# Editing a minibinder against a bacterial aldolase

A lysine sits on a strand among the loops and helices of our site, offering a positive charge. It belongs to our target, the bifunctional 4-hydroxy-2-oxoglutarate aldolase/2-dehydro-3-deoxy-phosphogluconate aldolase from Actinomycetes. All structures and binding outcomes here are computed, and none is measured.

Our target: MTAKQTLDRVRDSGVVAIVRTTSTDDARAQVATLLDAGLRVVEVSLTTPGAIEVIAEYADTPDAVIGAGTVLDTTAAQNVIDAGAQIIVSPDFNEDVVRLAADRDIASLPGCLTPTEMMRATRAGATAVKIFPAHIWTPGALSGMLQALPDLRCVPTGGVSPGSAPDWIGAGAVAVGVGAALTRVDDPAAQARALLASIAQARGDQ

Our starting binder, 77 residues long: SPFVDVDLVNPANREEFVRQLPEGEAEKRRLLEAAGIEGLTDHQEFLVFIEQLDEENPELFRNVVRLRYGLPLEDDQ

Predicted structure:
């Protein structure tokens, strides 16, 4: 899957679901639950025990993007690409990771906080930029930035809830990153469906 | 207070700290400042730390982020 095809899937989803668990079996269960609920883009954080194994197990899932998160250096990036990761997600902007992904035509989503970091990541070949921690940003600030920099592709992540996701989408985000607000609830499948429905509704009126 | 000696950079300490986190802003700020966060000066390490907090405890995530960036802490629940 090319980086462009992955970007199209991320846009269509509106959500990058984050799996970060304390056991391999919990990660498998969460990935399966989220995919069965209709989520199409799932990243497994490398802080999860057995993350690379879980990525490899799901890499060939039809119509899904399976990625790796917390990819901090090129050794980690190479390892997850070899496991079949289709998107490389990081909390920071490491230019070497972004360039390695771009050279392999693999999508990347480096974490950025400032417009200068976002522009540098884009020039290095980032597919989109993760706004992290999004908690100190606002949808209004995102909308304002995109008036000046309309070609930026932004995925607000960190403190994003199902309740706030439509506001981010309405401000011009291509997707939102959502973790515990999706997975650490009584019924993650129902939460996933509700989140997807709220995003579709926000987009239907634009 | 056992919170004063808790290093939040160590993942093993986070769950207990969160369970006993006080509601008042002044005491909450004091404990967070004492919890080793000020010693976490490497930016990549800080970002990995708040990724873990975002998963483990949203309230702690928001307040640690607000502390780092000089914003008022969230308190009034």
């Amino acid at each position: 899957m090319t980086a462009k095809q992955t970007l199209d899937r991320v846009r269509d989803s509106g959500v990058v679901a984050i799996v970060r668990t304390t056991s391999t079996d919990d990660a498998r269960a969460q990935v399966a639950t989220l995919l069965d609920a209709g989520l199409r883009v799932v990243e497994v954080s490398l802080t999860t025990p057995g993350a690379i194994e879980v990525i490899a197990e799901y890499a060939d899932t039809p119509d899904a993007v399976i990625g790796a998160g917390t990819v901090l250096d090129t050794t980690a990036a190479q390892n997850v690409i070899d496991a079949g990761a289709q998107i490389i997600v990081s909390p920071d902007f490491n230019e070497d990771v972004v360039r390695l992904a771009a050279d392999r035509d693999i999508a990347s989503l480096p974490g950025c906080l400032t417009p200068t970091e976002m522009m540098r990541a884009t020039r290095a070949g980032a597919t989109a930029v993760k706004i992290f921690p999004a908690h100190i940003w606002t949808p209004g600030a995102l909308s304002g930035m995109l008036q000046a920099l309309p070609d930026l592709r932004c995925v607000p992540t960190g403190g994003v809830s199902p309740g706030s996701a439509p506001d981010w989408i309405g401000a011009g985000a291509v997707a939102v990153g959502v973790g515990a607000a999706l997975t650490r609830v009584d019924d993650p499948a129902a939460q996933a469906r509700a989140l997807l429905a709220s995003i579709a509704q926000a987009r239907g009126d634009q | 207070s056992p919170f004063v000696d808790v290093d939040l950079v160590n993942p093993a300490n986070r769950e207990e700290f969160v369970r006993q986190l006080p509601e008042g802003e002044a005491e909450k700020r004091r404990l967070l400042e004492a919890a080793g966060i000020e010693g976490l000066t490497d930016h990549q390490e800080f970002l990995v730390f708040i990724e873990q907090l975002d998963e483990e405890n949203p309230e702690l995530f928001r307040n640690v982020v607000r502390l780092r960036y000089g914003l008022p802490l969230e308190d009034d629940q």

Binder helices 2 and 3 form most of the starting interface, with Glu51 pairing with that target lysine, Lys130. Each round edits the reference, meaning the best binder so far.

Round 1. Asp54Thr is predicted to impair binding severely. The helix 2 aspartate rests against target Gly158 and hydrogen-bonds to the backbone of Gly159. Threonine meets target His135 instead, and the binder shifts, losing contacts further along the helix. The aspartate probably anchors it to this glycine loop.

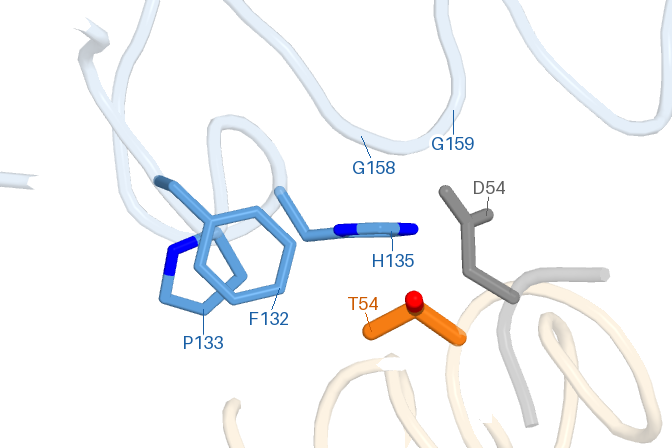
Asp54Thr near target His135, Gly158 and Gly159, with the old side chain gray, the new one orange and target residues blue. Dashes in these pictures mark polar contacts in a single prediction; the text follows the consensus of the predictions, so the two can differ.

Round 2. With Tyr69Val/Leu71Trp, binding is predicted to be greatly impaired. Tyr69 on helix 3 covers target Leu113, Pro133 and Ile136, and Leu71 in the following loop also meets Ile136. The variant cannot be placed reliably. Shrinking one side chain while enlarging the other may spoil the fit to this nonpolar patch.

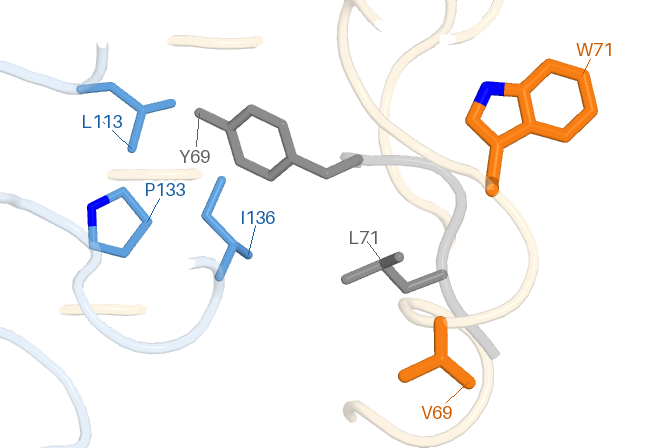
Tyr69Val/Leu71Trp laid onto the earlier pose, beside target Leu113, Pro133 and Ile136.

Round 3. Glu55Pro/Glu56Arg, on helix 2, is predicted to impair binding sharply. Glu55 forms a salt bridge with target Arg184 and a hydrogen bond to the Ala180 backbone, while Glu56 only grazes Arg184. No dependable complex emerges afterwards. Proline may distort the helix, and the new arginine may repel the target's, but we cannot separate the two.

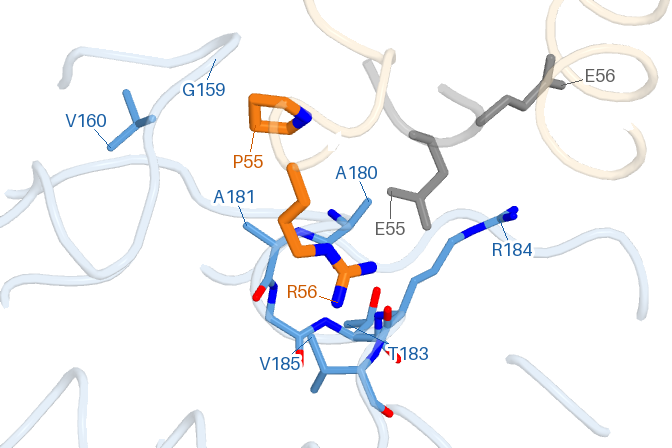
Glu55Pro/Glu56Arg laid onto the earlier pose, near target Ala180, Thr183 and Arg184.

Round 4. For Val65Leu, the prediction is badly impaired binding. This helix 3 valine sits against target Pro133, and with leucine the binder's placement becomes uncertain. Both are nonpolar, so shape is the likely problem.

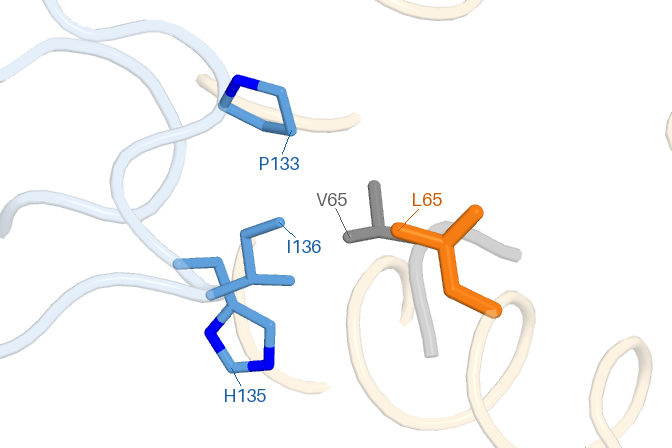
Val65Leu laid onto the earlier pose, beside target Pro133, His135 and Ile136.

Round 5. Gln52Phe/Glu55Gln is predicted to improve binding, and both helix 2 edits enter the reference. Phe52 lies against target Arg20, which glutamine only brushed. Gln55 gives up the salt bridge to target Arg184 and hydrogen-bonds to the Arg20 backbone, while binder Glu56 takes over the bridge. Fuller engagement of Arg20 may explain the gain, though neither edit can claim it alone.

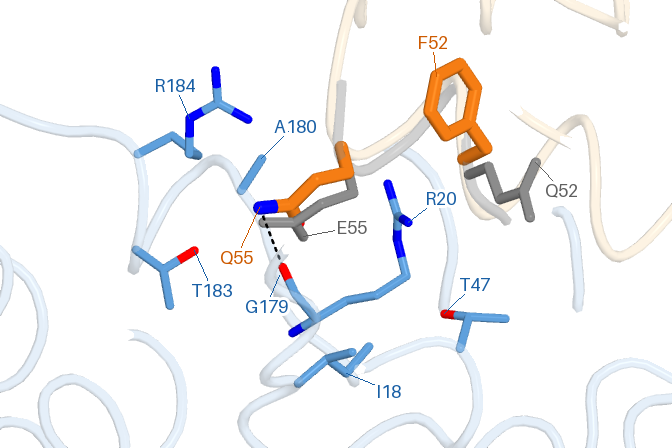
Gln52Phe/Glu55Gln with target Arg20, Thr47, Ala180 and Arg184.

Round 6. Arg62Thr/Tyr69Val, on helix 3, is predicted to impair binding heavily. Thr62 keeps contact with target His135 and adds a hydrogen bond, but binder Arg66 loses its hold on that histidine. Val69 leaves target Leu113 and scarcely reaches Ile136. Both variants carrying Val69 fare poorly, suggesting that this patch prefers the larger ring.

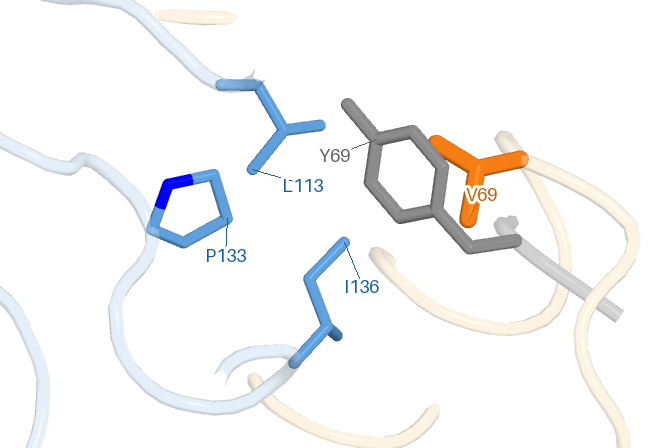
Tyr69Val beside target Leu113, Pro133 and Ile136.

Round 7. Phe52Gln/Asp54Glu is predicted to impair binding. Glu54 preserves the aspartate's contacts with the target glycines, but Gln52 only skims target Arg20, and binder Glu56 loses its salt bridge. Undoing part of round 5 may be responsible, although the longer acid could contribute.

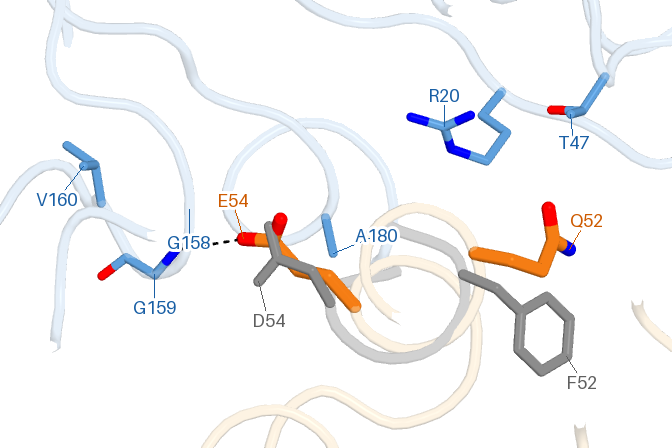
Phe52Gln/Asp54Glu with target Arg20, Thr47, Gly158 and Gly159.

Round 8. Under Phe52Gln/Phe61Asn, predicted binding is severely impaired. In the reference, Phe52 meets target Arg20, and Phe61 on helix 3 spans target Pro133, His135 and Gly158. The variant finds no trustworthy position, plausibly because two polar amides cannot replace the packing of two rings.

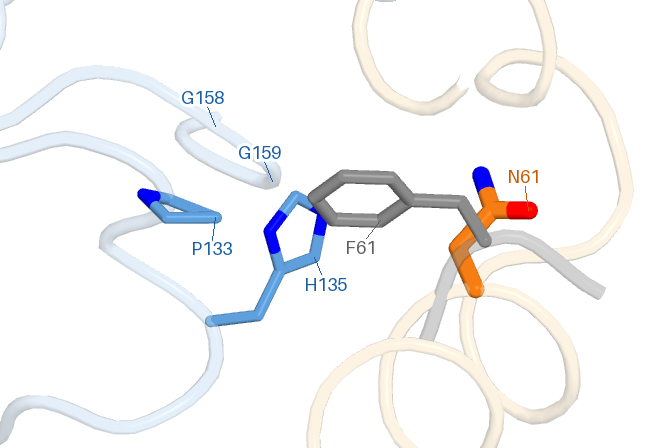
Phe61Asn with target Pro133, His135, Gly158 and Gly159.

Round 9. On helix 1, Leu31Glu is predicted to impair binding. Leucine lightly brushes target Arg20, Thr22 and Thr47, whereas glutamate makes no lasting contact. Such a small change in contacts explains little.

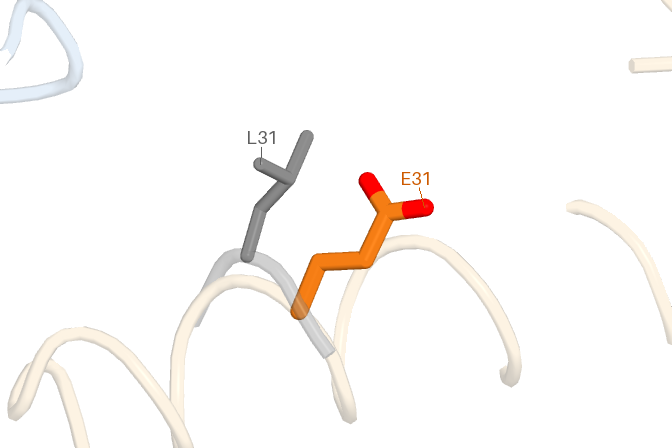
Leu31Glu, with the old binder laid onto the new pose and no target residue close enough to draw.

Round 10. Ile50Val/Val65Ile is predicted to impair binding by a wide margin. On helix 2, the shortened residue 50 keeps target Phe132 but loses Pro133. Residue 65 keeps Pro133 and adds target His135 and Ile136. Moving bulk from one helix to the other may upset a close fit around the proline.

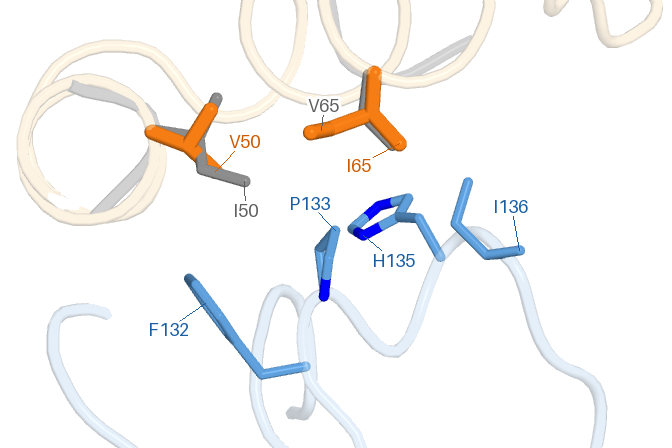
Ile50Val/Val65Ile with target Phe132, Pro133, His135 and Ile136.

Round 11. With Ile37Tyr/Leu47Trp, binding is predicted to be strongly impaired. Binder loop residue 37 leaves target Thr47 and hydrogen-bonds to the backbones of Thr70 and Leu72. On helix 2, Trp47 adds target Pro133 to leucine's contacts, but binder Ile50 loses that proline, and Gln44 loses its hydrogen bond to target Asp92. The larger rings seem to win contacts at their neighbors' expense.

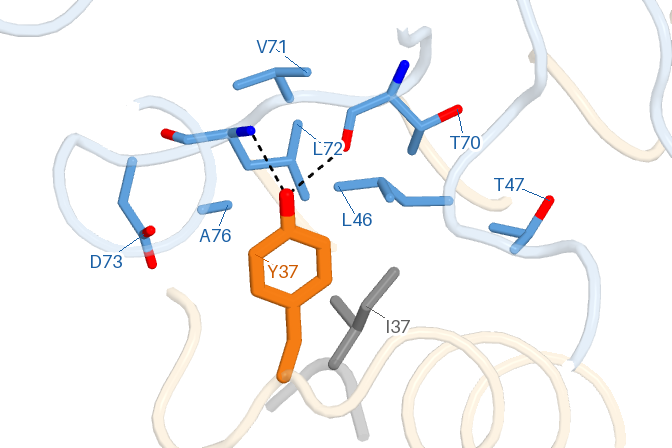
Ile37Tyr among target Thr47, Thr70, Leu72, Asp73 and Ala76.

Round 12. Leu31Lys is predicted to impair binding. Lysine settles against target Thr47, which leucine only grazed, so the contacts do not explain the loss. Since both charges fare worse here, the position may prefer a nonpolar side chain.

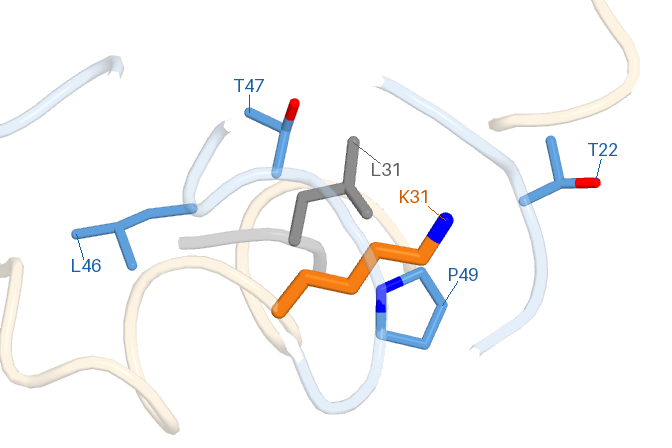
Leu31Lys near target Thr22, Leu46, Thr47 and Pro49, with the old binder laid onto the new pose.

Round 13. For Leu31Glu/Asp42Glu, the prediction is impaired binding. Glu31 again gives up leucine's faint contacts, and residue 42 on helix 2 has no stable target partner in either form. The result echoes round 9, so Glu31 may suffice to explain it.

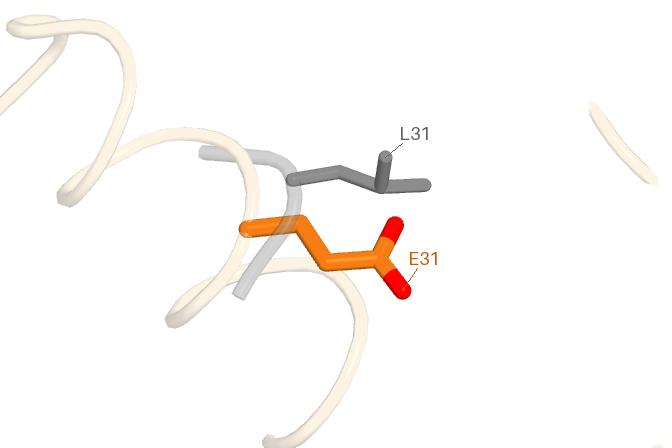
Leu31Glu, with the old binder superimposed on the new pose and no target residue within drawing range.

Round 14. Leu47Trp/Val65Trp is predicted to impair binding. Trp47 again adds target Pro133, while Trp65 trades that proline for Ile136. The binder shifts, bringing its Phe3 onto target Pro115 and Trp137 but breaking the bond from Gln44 to target Asp92. Repositioning may partly accommodate the bulk, since the loss is milder than in the other rounds editing these positions.

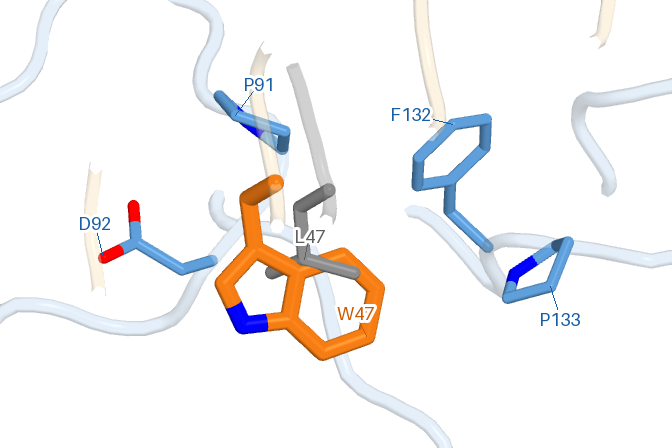
Leu47Trp with target Pro91, Asp92, Phe132 and Pro133.

Round 15. Ala35Asn/Gln55Glu is predicted to leave binding about the same, so the reference stays. Residue 35 on helix 1 moves from target Thr47 to target Leu46, Ile52 and Asn79. Glu55 exchanges the hydrogen bond to the target Arg20 backbone for bonds to the Ala180 backbone and Thr183. These trades may roughly cancel.

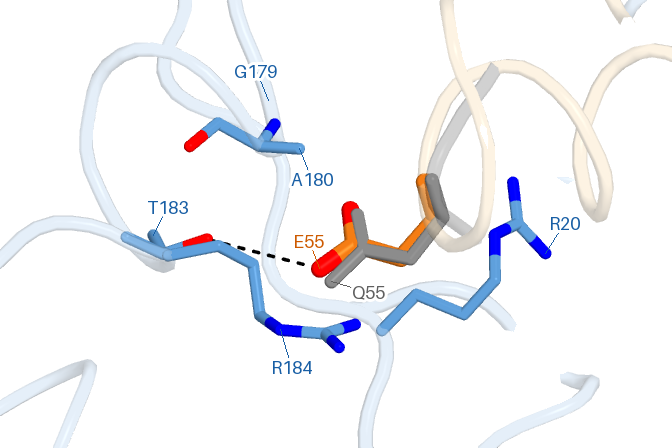
Gln55Glu with target Arg20, Ala180, Thr183 and Arg184.

Round 16. Lys28Phe is predicted to improve binding and is carried forward. Neither side chain at this helix 1 position holds a contact with the target. Elsewhere, binder Leu31 now rests on target Thr47, and binder Val48 on target Thr70. The effect looks indirect, perhaps through the seating of helix 1, but the contacts do not establish how.

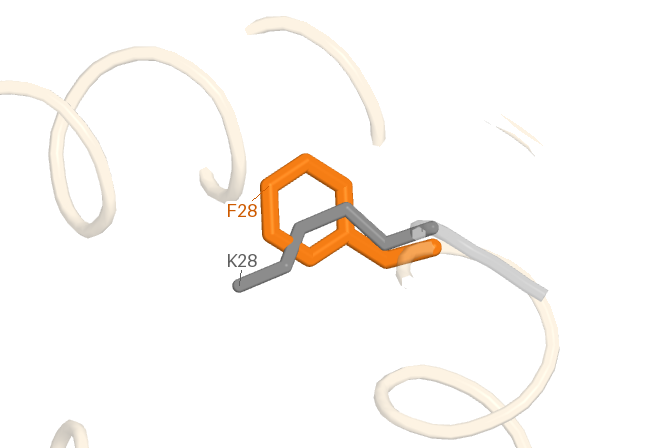
Lys28Phe, with no target residue close enough to draw.

Our best design is therefore Lys28Phe/Gln52Phe/Glu55Gln, predicted to bind far better than the start.

Its sequence: SPFVDVDLVNPANREEFVRQLPEGEAEFRRLLEAAGIEGLTDHQEFLVFIEFLDQENPELFRNVVRLRYGLPLEDDQ

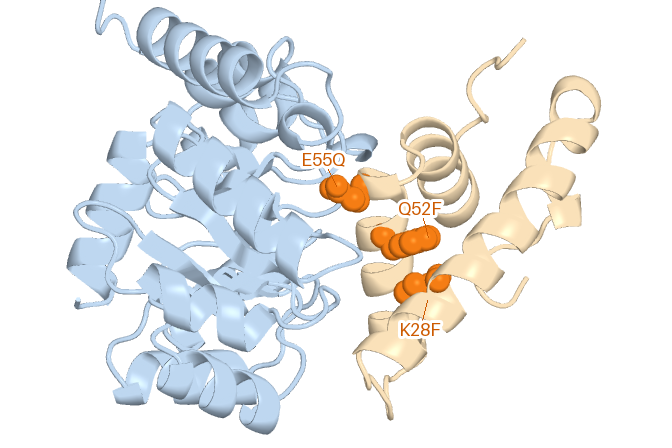
The final complex, with the target pale blue, the binder pale orange and side chains that differ from the start as orange spheres.

So what does this target want? Along helix 2, the predictions favor polar anchors. Binder Glu51, never edited, pairs with target Arg20 and Lys130. Gln44 bonds to target Leu72 and Asp92, Asp54 to the target's glycine loop, and Glu56 to target Arg184. Position 55 appears to accept glutamine or glutamate.

They also favor closely fitted nonpolar side chains: binder Leu47, Ile50, Phe61, Val65, Tyr69 and Leu71 around target Phe132, Pro133 and Ile136. At the edge, they prefer binder Phe28, Leu31 and Phe52, although the contact between Phe52 and target Arg20 is not evident in the final complex. They disfavor charge at 31, threonine at 54, proline at 55 combined with arginine at 56, and resizing the nonpolar cluster, even when a larger side chain touches more of the target.